# Fitting a minibinder to a greasy patch with a charged rim

How do you cover a greasy surface when it is ringed with lysines and arginines? Hydrophobic side chains favor burial, while charged ones need water or a partner. That was the problem posed by our target, a transmembrane protein from Betaproteobacteria, or possibly one domain of it. All structures and outcomes here were computed, and none was measured by experiment.

The target sequence: MFTLPGAGLATYGAEADDALVVEYQLKAAFVYNFAKFVEWPADGGVDATAFTLCIVGELPYHVMQQALAGKRIRGLPLVIRSLNSPAGAEGCQLLFVGAGAGHLSSAPVAAVPVLTVGESGDFLRSGGMINLVRVDNRLRFEIARSTGERAGLKFSSQLLKLATPAGDGP

The starting 84-residue minibinder: MKKVKIKDGLYIPVIIDGKLTFLPLEIDDDDEDKEKYFRDLMDKVDLDPKKLKWKVVKFSELSEEEKEKAKELYKKYGLDVEFE

The two are predicted to dock like this:
Amino acid sequence: MFTLPGAGLATYGAEADDALVVEYQLKAAFVYNFAKFVEWPADGGVDATAFTLCIVGELPYHVMQQALAGKRIRGLPLVIRSLNSPAGAEGCQLLFVGAGAGHLSSAPVAAVPVLTVGESGDFLRSGGMINLVRVDNRLRFEIARSTGERAGLKFSSQLLKLATPAGDGP
Amino acid sequence: MKKVKIKDGLYIPVIIDGKLTFLPLEIDDDDEDKEKYFRDLMDKVDLDPKKLKWKVVKFSELSEEEKEKAKELYKKYGLDVEFE
Repeated sequence: MFTLPGAGLATYGAEADDALVVEYQLKAAFVYNFAKFVEWPADGGVDATAFTLCIVGELPYHVMQQALAGKRIRGLPLVIRSLNSPAGAEGCQLLFVGAGAGHLSSAPVAAVPVLTVGESGDFLRSGGMINLVRVDNRLRFEIARSTGERAGLKFSSQLLKLATPAGDGP
Repeated sequence: MKKVKIKDGLYIPVIIDGKLTFLPLEIDDDDEDKEKYFRDLMDKVDLDPKKLKWKVVKFSELSEEEKEKAKELYKKYGLDVEFE
């Protein structure tokens, strides 16, 4: 059992958890770098004192907080917050939803430019924008471009070229 | 054995073509290499549990015991590292 009382250290002796920790460290790098390929609207929908990454899921939160502590995005300090569910994401620029942490709310965060990133098989079908997928033990990602554009986000052509085709979703 | 100086920062140590390579977790705000960096993360980090020997580390925060363990592991791949 992971217990991370703010210090962010994994307990020793949990070998399966060690593999998950490495995977979430890599996913943290992906999430951080997505922000460098996506444009938010000029006001960002949030006060411009911080760039906020919100995370749903205990393990991804603790690993990503440790991996990204002290970083900056777009000249702003990166602030990382834990949420109990995706419904609390209105104040965030980025939202990561861990597997098993629930589905995106059908209540719209419409007109709020939050880049949503998930890791579950139907995340894009549930209204998500970027889904992390594992292909042959490599990390890849899929993008629902129109979903992000409806929220006011712009994806660079470079990011779209790096993405794995998502197939025909709704 | 190659000698390598490692600047302080966050790195993912990966095996590329049988060689240990330090892939920085962050890139500078300079945009020149960000697509290449992202492609390296996608193509060169292997998530097979049997091959996972590394975690993201900030070397300046390692204890001396952890630094020695890291040096032994890097020597296994032919690198003699110095931590800055």

Every mutation was made in the binder, on the best design so far, which I'll call the parent sequence.

## K34E, F38I and R39H

We began in the binder's first helix. Lys34 hydrogen-bonded to the backbone of target Lys36, Phe38 lay against a patch including target Phe30, Phe34, Phe37 and Phe141, and Arg39 touched target Leu162.

Introduced together, these mutations produced a loss in predicted binding. No reliable pose emerged. Branched isoleucine may have fitted the patch poorly, but no mutation was isolated.

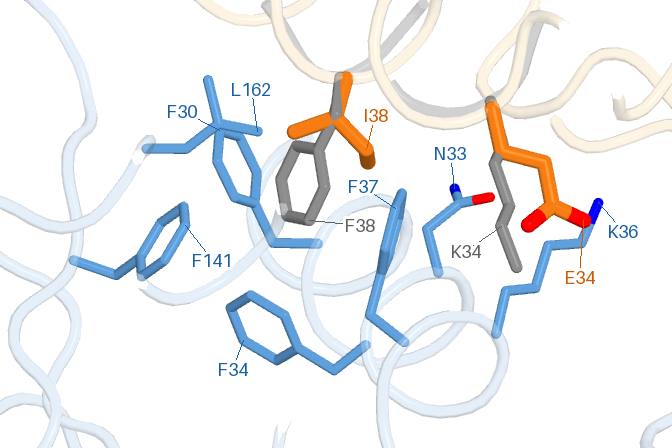
F38I and K34E by target Phe30, Lys36 and Phe37, with old side chains gray, new ones orange and target residues blue. Dashes in these pictures mark polar contacts in a single prediction; a bond that most other predictions lack is treated as absent in the text.

## F38Y, L47F and P49Q

Phe38 changed again, along with two loop residues. Leu47 touched target Glu23 and Leu26, and Pro49 grazed target Arg134.

The thing to know about this variant is that it weakened the modelled interaction. Its placement was uncertain, so a buried hydroxyl or a crowded loop are only guesses.

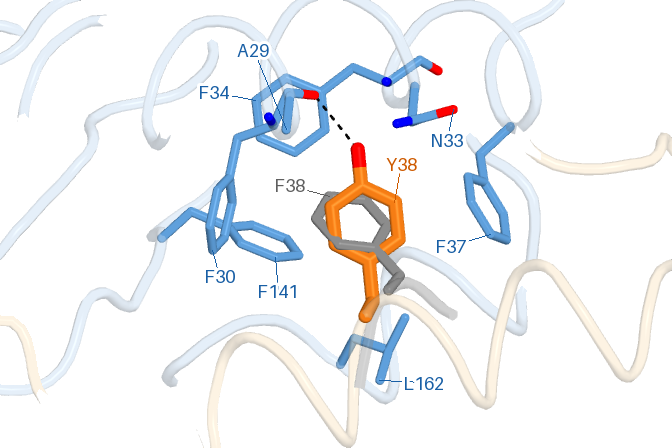
F38Y near target Phe30, Phe34 and Phe37.

## D31Y, F38M and L52Q

Asp31 had no steady partner, Phe38 occupied the aromatic patch, and Leu52 rested on target Ala19 and Val22.

The direction of predicted binding was upward, and this became the parent sequence. Met38 kept the patch except for target Phe141, while Tyr31 and Gln52 made no lasting contact. Binder Leu47 gained target Arg134, and binder Pro49 reached target Ala19. Flexible methionine may have let the neighboring loop settle, though the credit belongs to the trio.

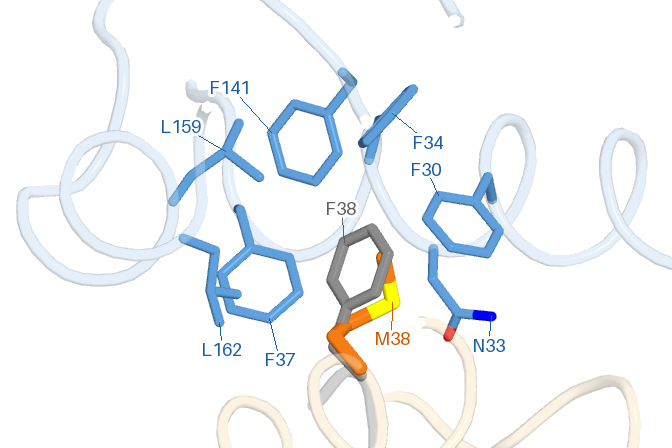
F38M among target Phe30, Asn33, Phe34, Phe37 and Leu162.

## D43E, D46Y and D48E

Asp43 and Asp46 formed salt bridges with target Arg140 and Arg138, respectively, and Asp48 touched target Asn137.

Computed binding under these mutations was impaired. The binder shifted and both bridges disappeared, although Tyr46 hydrogen-bonded to target Arg138. Glu43 kept its charge, so reach probably mattered too.

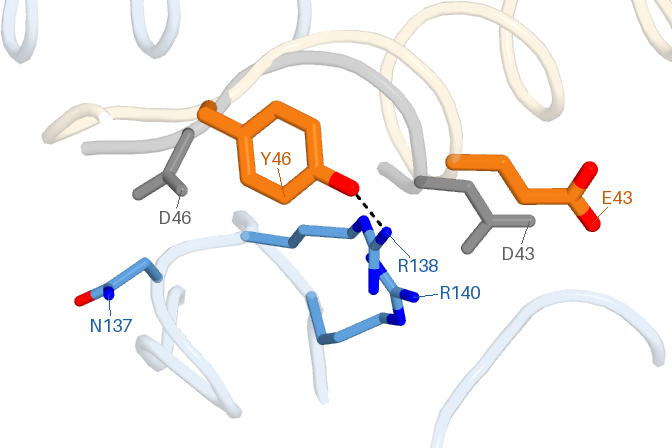
D46Y and D43E beside target Arg138 and Arg140.

## K34D

In this parent sequence, Lys34 leaned on target Lys36 and Phe37.

Now, when it came to K34D alone, predicted binding got worse. Asp34 did pair with target Lys36, but the binder moved, and its Leu10 and Leu25 left target Ala67 and Ala29. The new bridge apparently did not repay that rearrangement.

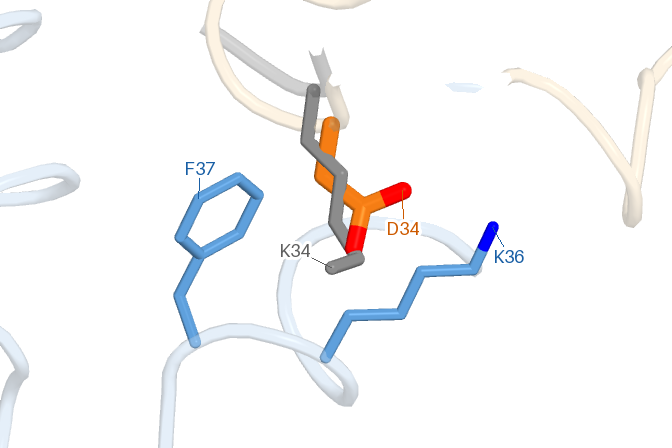
K34D beside target Lys36 and Phe37.

## Y37I, L47V and P49V

Tyr37 touched target Asn33, Leu47 reached target Glu23 and Leu26, and Pro49 sat on target Ala19.

Introduced into the parent sequence, this set lowered predicted binding. Val49 kept its contact, but Ile37 had none. Val47 held its backbone hydrogen bonds yet lost target Glu23 and Leu26, probably because it was too short.

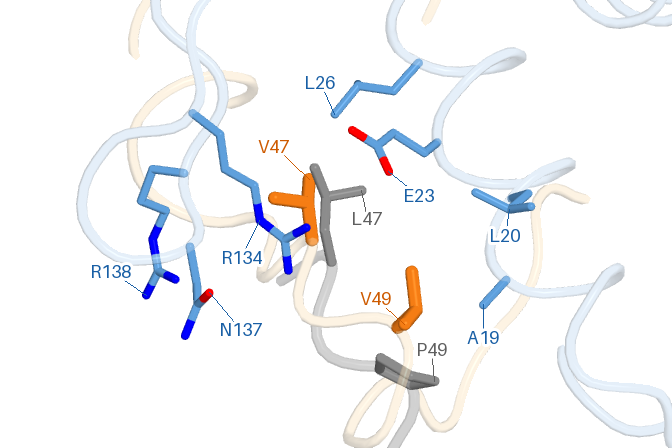
L47V and P49V near target Ala19, Glu23, Leu26 and Asn137.

## M42Y, D43Y and Q52W

Met42 nestled against target Phe30, Phe141 and Leu162, Asp43 paired with target Arg140, and Gln52 had no regular partner.

The thing to know here is that the modelled interaction weakened sharply. No dependable pose remained. Tyrosines may have crowded the site, and Tyr43 could not supply the acid's charge.

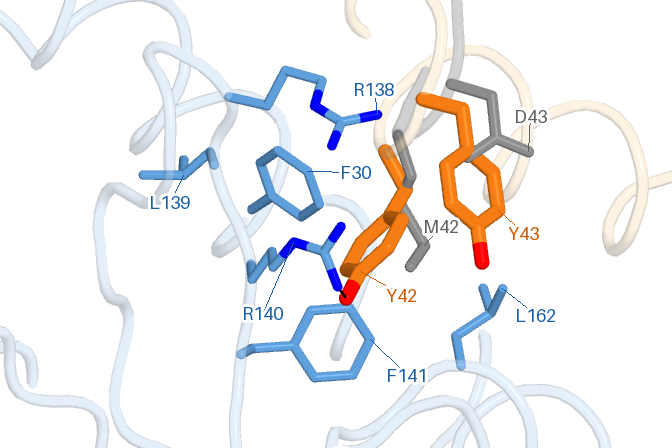
M42Y and D43Y near target Phe30, Arg140 and Phe141.

## E26F

Binder loop residue Glu26 touched target Tyr32 and formed a salt bridge with target Lys71.

In summary, E26F moved predicted binding upward, and it was carried forward. Phe26 spread across target Ala29, Tyr32, Ala67, Leu68 and Lys71. Covering this largely nonpolar surface was probably worth more than the salt bridge it replaced.

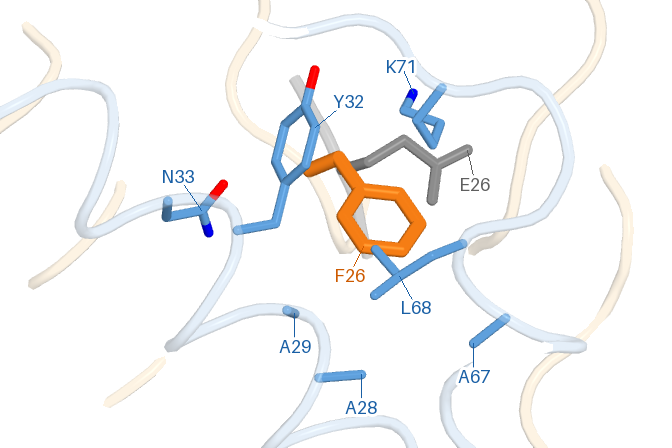
E26F among target Ala29, Tyr32, Ala67, Leu68 and Lys71.

## L25I, D29V and M38H

Leu25 rested on target Ala29, Asp29 paired with target Lys36, and Met38 covered the aromatic patch.

Predicted binding under this combination was severely impaired, with no trustworthy pose. Polar histidine may have suited the patch badly, although either companion mutation could have contributed.

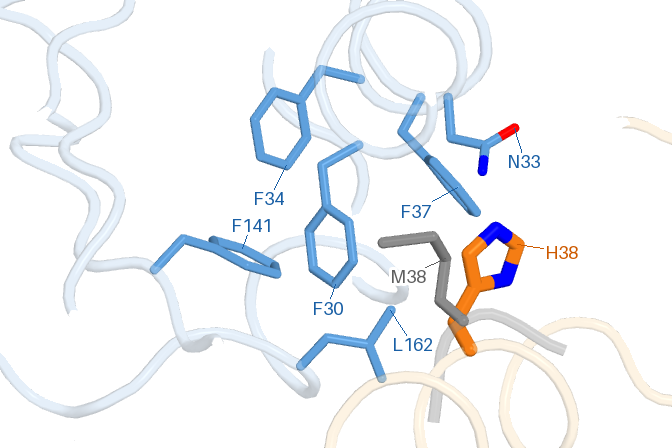
M38H facing target Phe30, Phe34 and Phe37.

## K34D, K44L and W54G

Lys34 still lay against target Lys36 and Phe37. Lys44 had no steady contact, and Trp54 just brushed target Val22.

When it came to this trio, predicted binding got much better, giving us a new parent sequence. Asp34 touched only target Phe37, Leu44 grazed target Arg138, and Gly54 had no stable partner. Elsewhere, binder Leu25, Phe26 and Gln52 gained target Leu26, Ala28 and Val22, respectively.

Perhaps the loops seated more closely. Remember, though, that K34D alone had hurt an earlier parent sequence, so the gain may have depended on its companions or on Phe26.

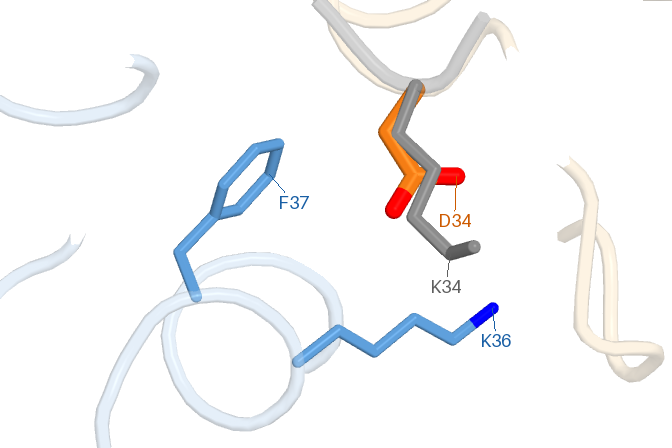
K34D next to target Lys36 and Phe37.

## Y37H

By now, Tyr37 made only glancing contact with target Asn33.

On its own, Y37H produced a loss in computed binding. His37 held no contact, the pose shifted, and binder Leu25 and Phe26 lost target Leu26 and Ala28. Tyrosine may have supported the binder's shape, since its direct contact explained little.

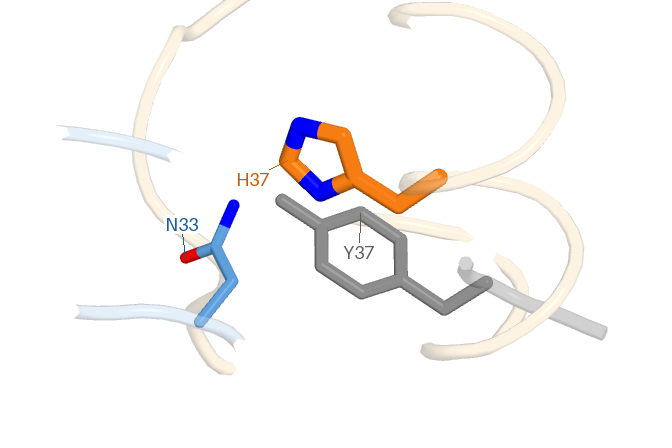
Y37H near target Asn33.

## Y37H, M42I and K53P

Tyr37 skimmed target Asn33, and Lys53 had no steady partner. Met42 touched target Phe141 and made a backbone hydrogen bond to target Arg140.

This variant weakened the modelled interaction. The binder shifted, Ile42 lost both those contacts, and binder Asp43 lost its salt bridge. Isoleucine may have lacked the reach, but Y37H alone had already been harmful.

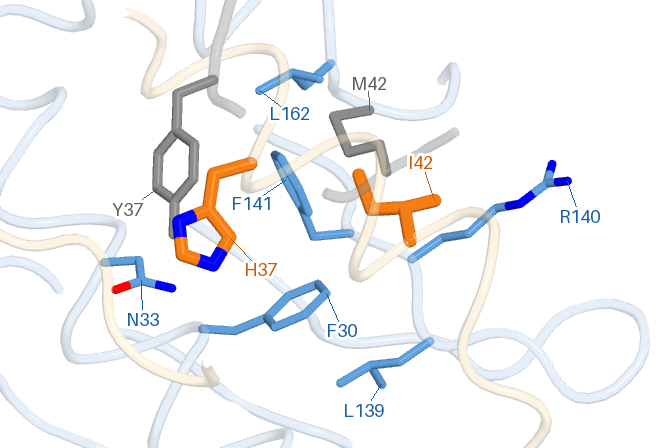
M42I and Y37H near target Phe30, Asn33, Arg140 and Phe141.

## I27T, E35Y and Y37H

Ile27 made a backbone hydrogen bond to target Lys36, Glu35 paired with target Lys161, and Tyr37 lay at the edge of target Asn33.

The direction of predicted binding was downward. Thr27 added a hydrogen bond to target Lys36, Tyr35 traded the bridge for contact with target Gln158, and binder Leu41 left target Phe30. Y37H may again have been responsible.

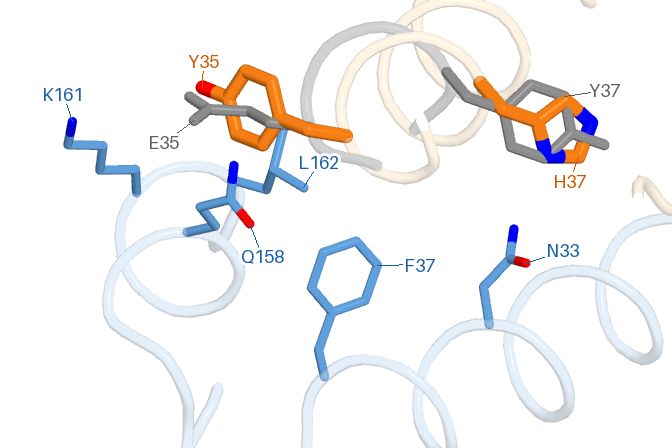
E35Y and Y37H near target Asn33, Gln158, Lys161 and Leu162.

## F26D, Y37M and D46H

Phe26 covered the surface around target Tyr32, Tyr37 brushed target Asn33, and Asp46 paired with target Arg138.

Computed binding under these mutations was greatly impaired. Asp26 kept only a salt bridge to target Lys71, Met37 had no steady contact, and His46 lacked the former bridge. Given the E26F result, losing the ring probably accounted for part of the fall.

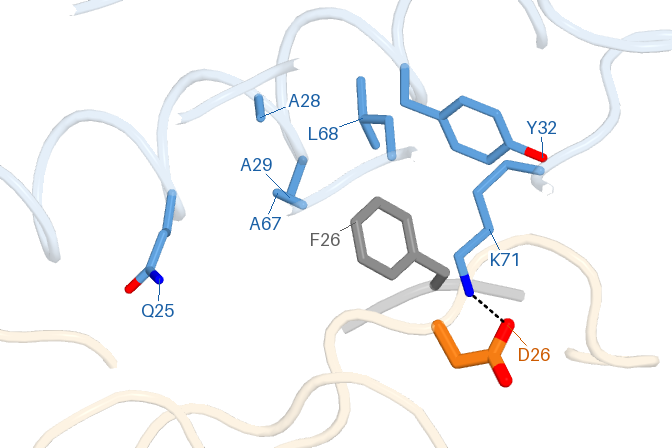
F26D by target Tyr32, Ala67, Leu68 and Lys71.

## L25A

Leu25 lay across target Gln25, Leu26 and Ala29.

Now, with L25A, predicted binding got much worse. Ala25 made no lasting contact, and the binder moved, its Phe26 leaving target Ala28 and Ala29 for Val22, Gln25 and Leu26. Leucine's bulk probably held this loop in register.

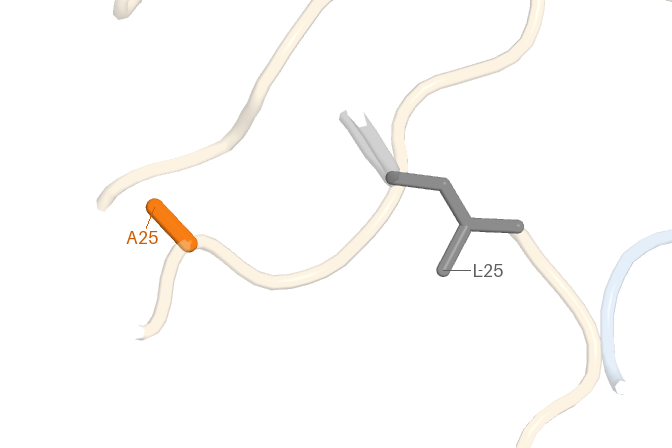
L25A, with the old binder laid onto the new pose and no target residue close enough to draw.

## I6V

Ile6, in the binder's first strand, had no steady contact with the target.

I6V produced essentially no change in predicted binding and was not kept. Val6 also stayed clear, so the missing carbon presumably mattered little.

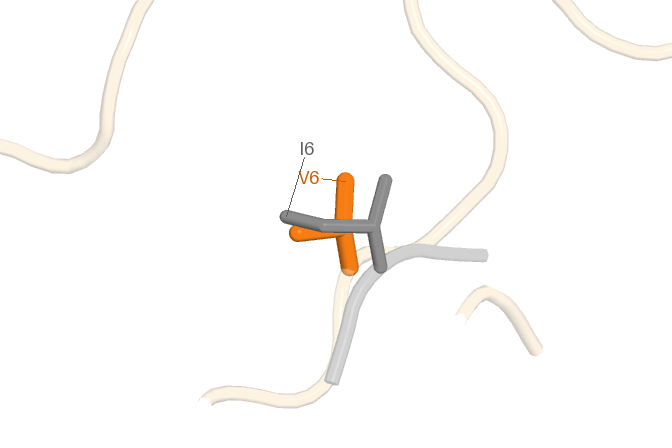
I6V, with no target residue near enough to show.

## E35R

Glu35 paired with target Lys161 and touched target Leu162.

The thing to know about E35R is that it left the modelled interaction about the same, so the parent sequence stood. Arg35 brought like charge near target Lys161, but touched target Gln158 and Leu162. Either the bridge contributed little or the packing compensated.

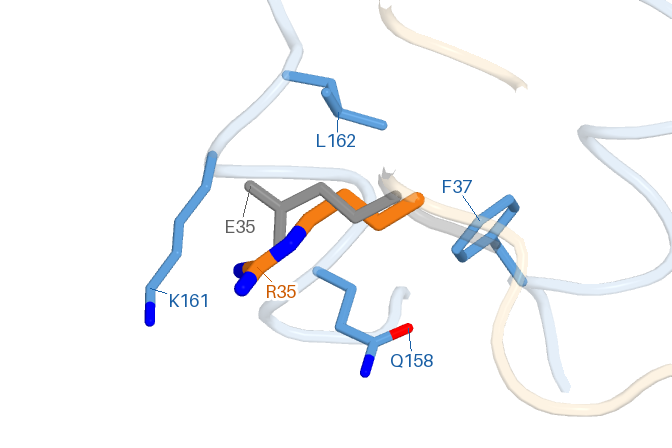
E35R beside target Gln158, Lys161 and Leu162.

## What this target wants

The best design carried E26F, D31Y, K34D, F38M, K44L, L52Q and W54G. It was predicted to bind far better than the start, with a confidently modelled interface.

Its sequence: MKKVKIKDGLYIPVIIDGKLTFLPLFIDDDYEDDEKYMRDLMDLVDLDPKKQKGKVVKFSELSEEEKEKAKELYKKYGLDVEFE

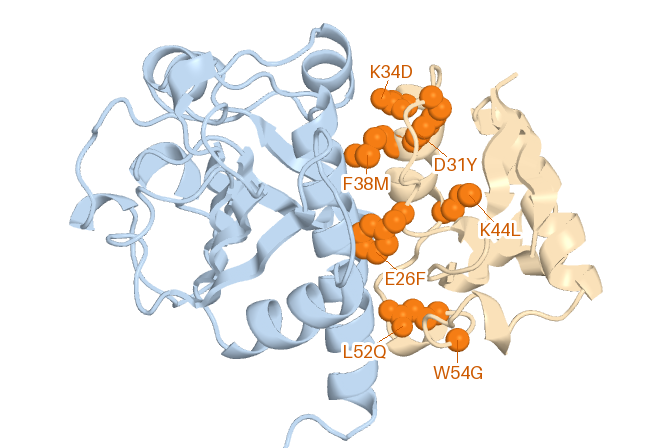
The final complex, with the target pale blue, the binder pale orange and the mutated side chains as orange spheres.

The predictions favor hydrophobic coverage of the target's helices. The clearest evidence came from single mutations: binder position 25 favored leucine over alanine, and position 26 favored phenylalanine over glutamate. Combined mutations suggest flexible methionines at binder positions 38 and 42, against target Phe30 and Leu162, and a leucine at 47. At the rim, they support binder Asp43 and Asp46 opposite target Arg140 and Arg138.

The predictions argue against trimming binder Leu25, putting an acid at 26, or replacing Tyr37 despite its slight contact. More tentatively, they disfavor branched or polar side chains at 38 and 42. And a salt bridge deserves no automatic credit: gaining one at binder position 34 came with weaker predicted binding, while losing one at 35 made little difference.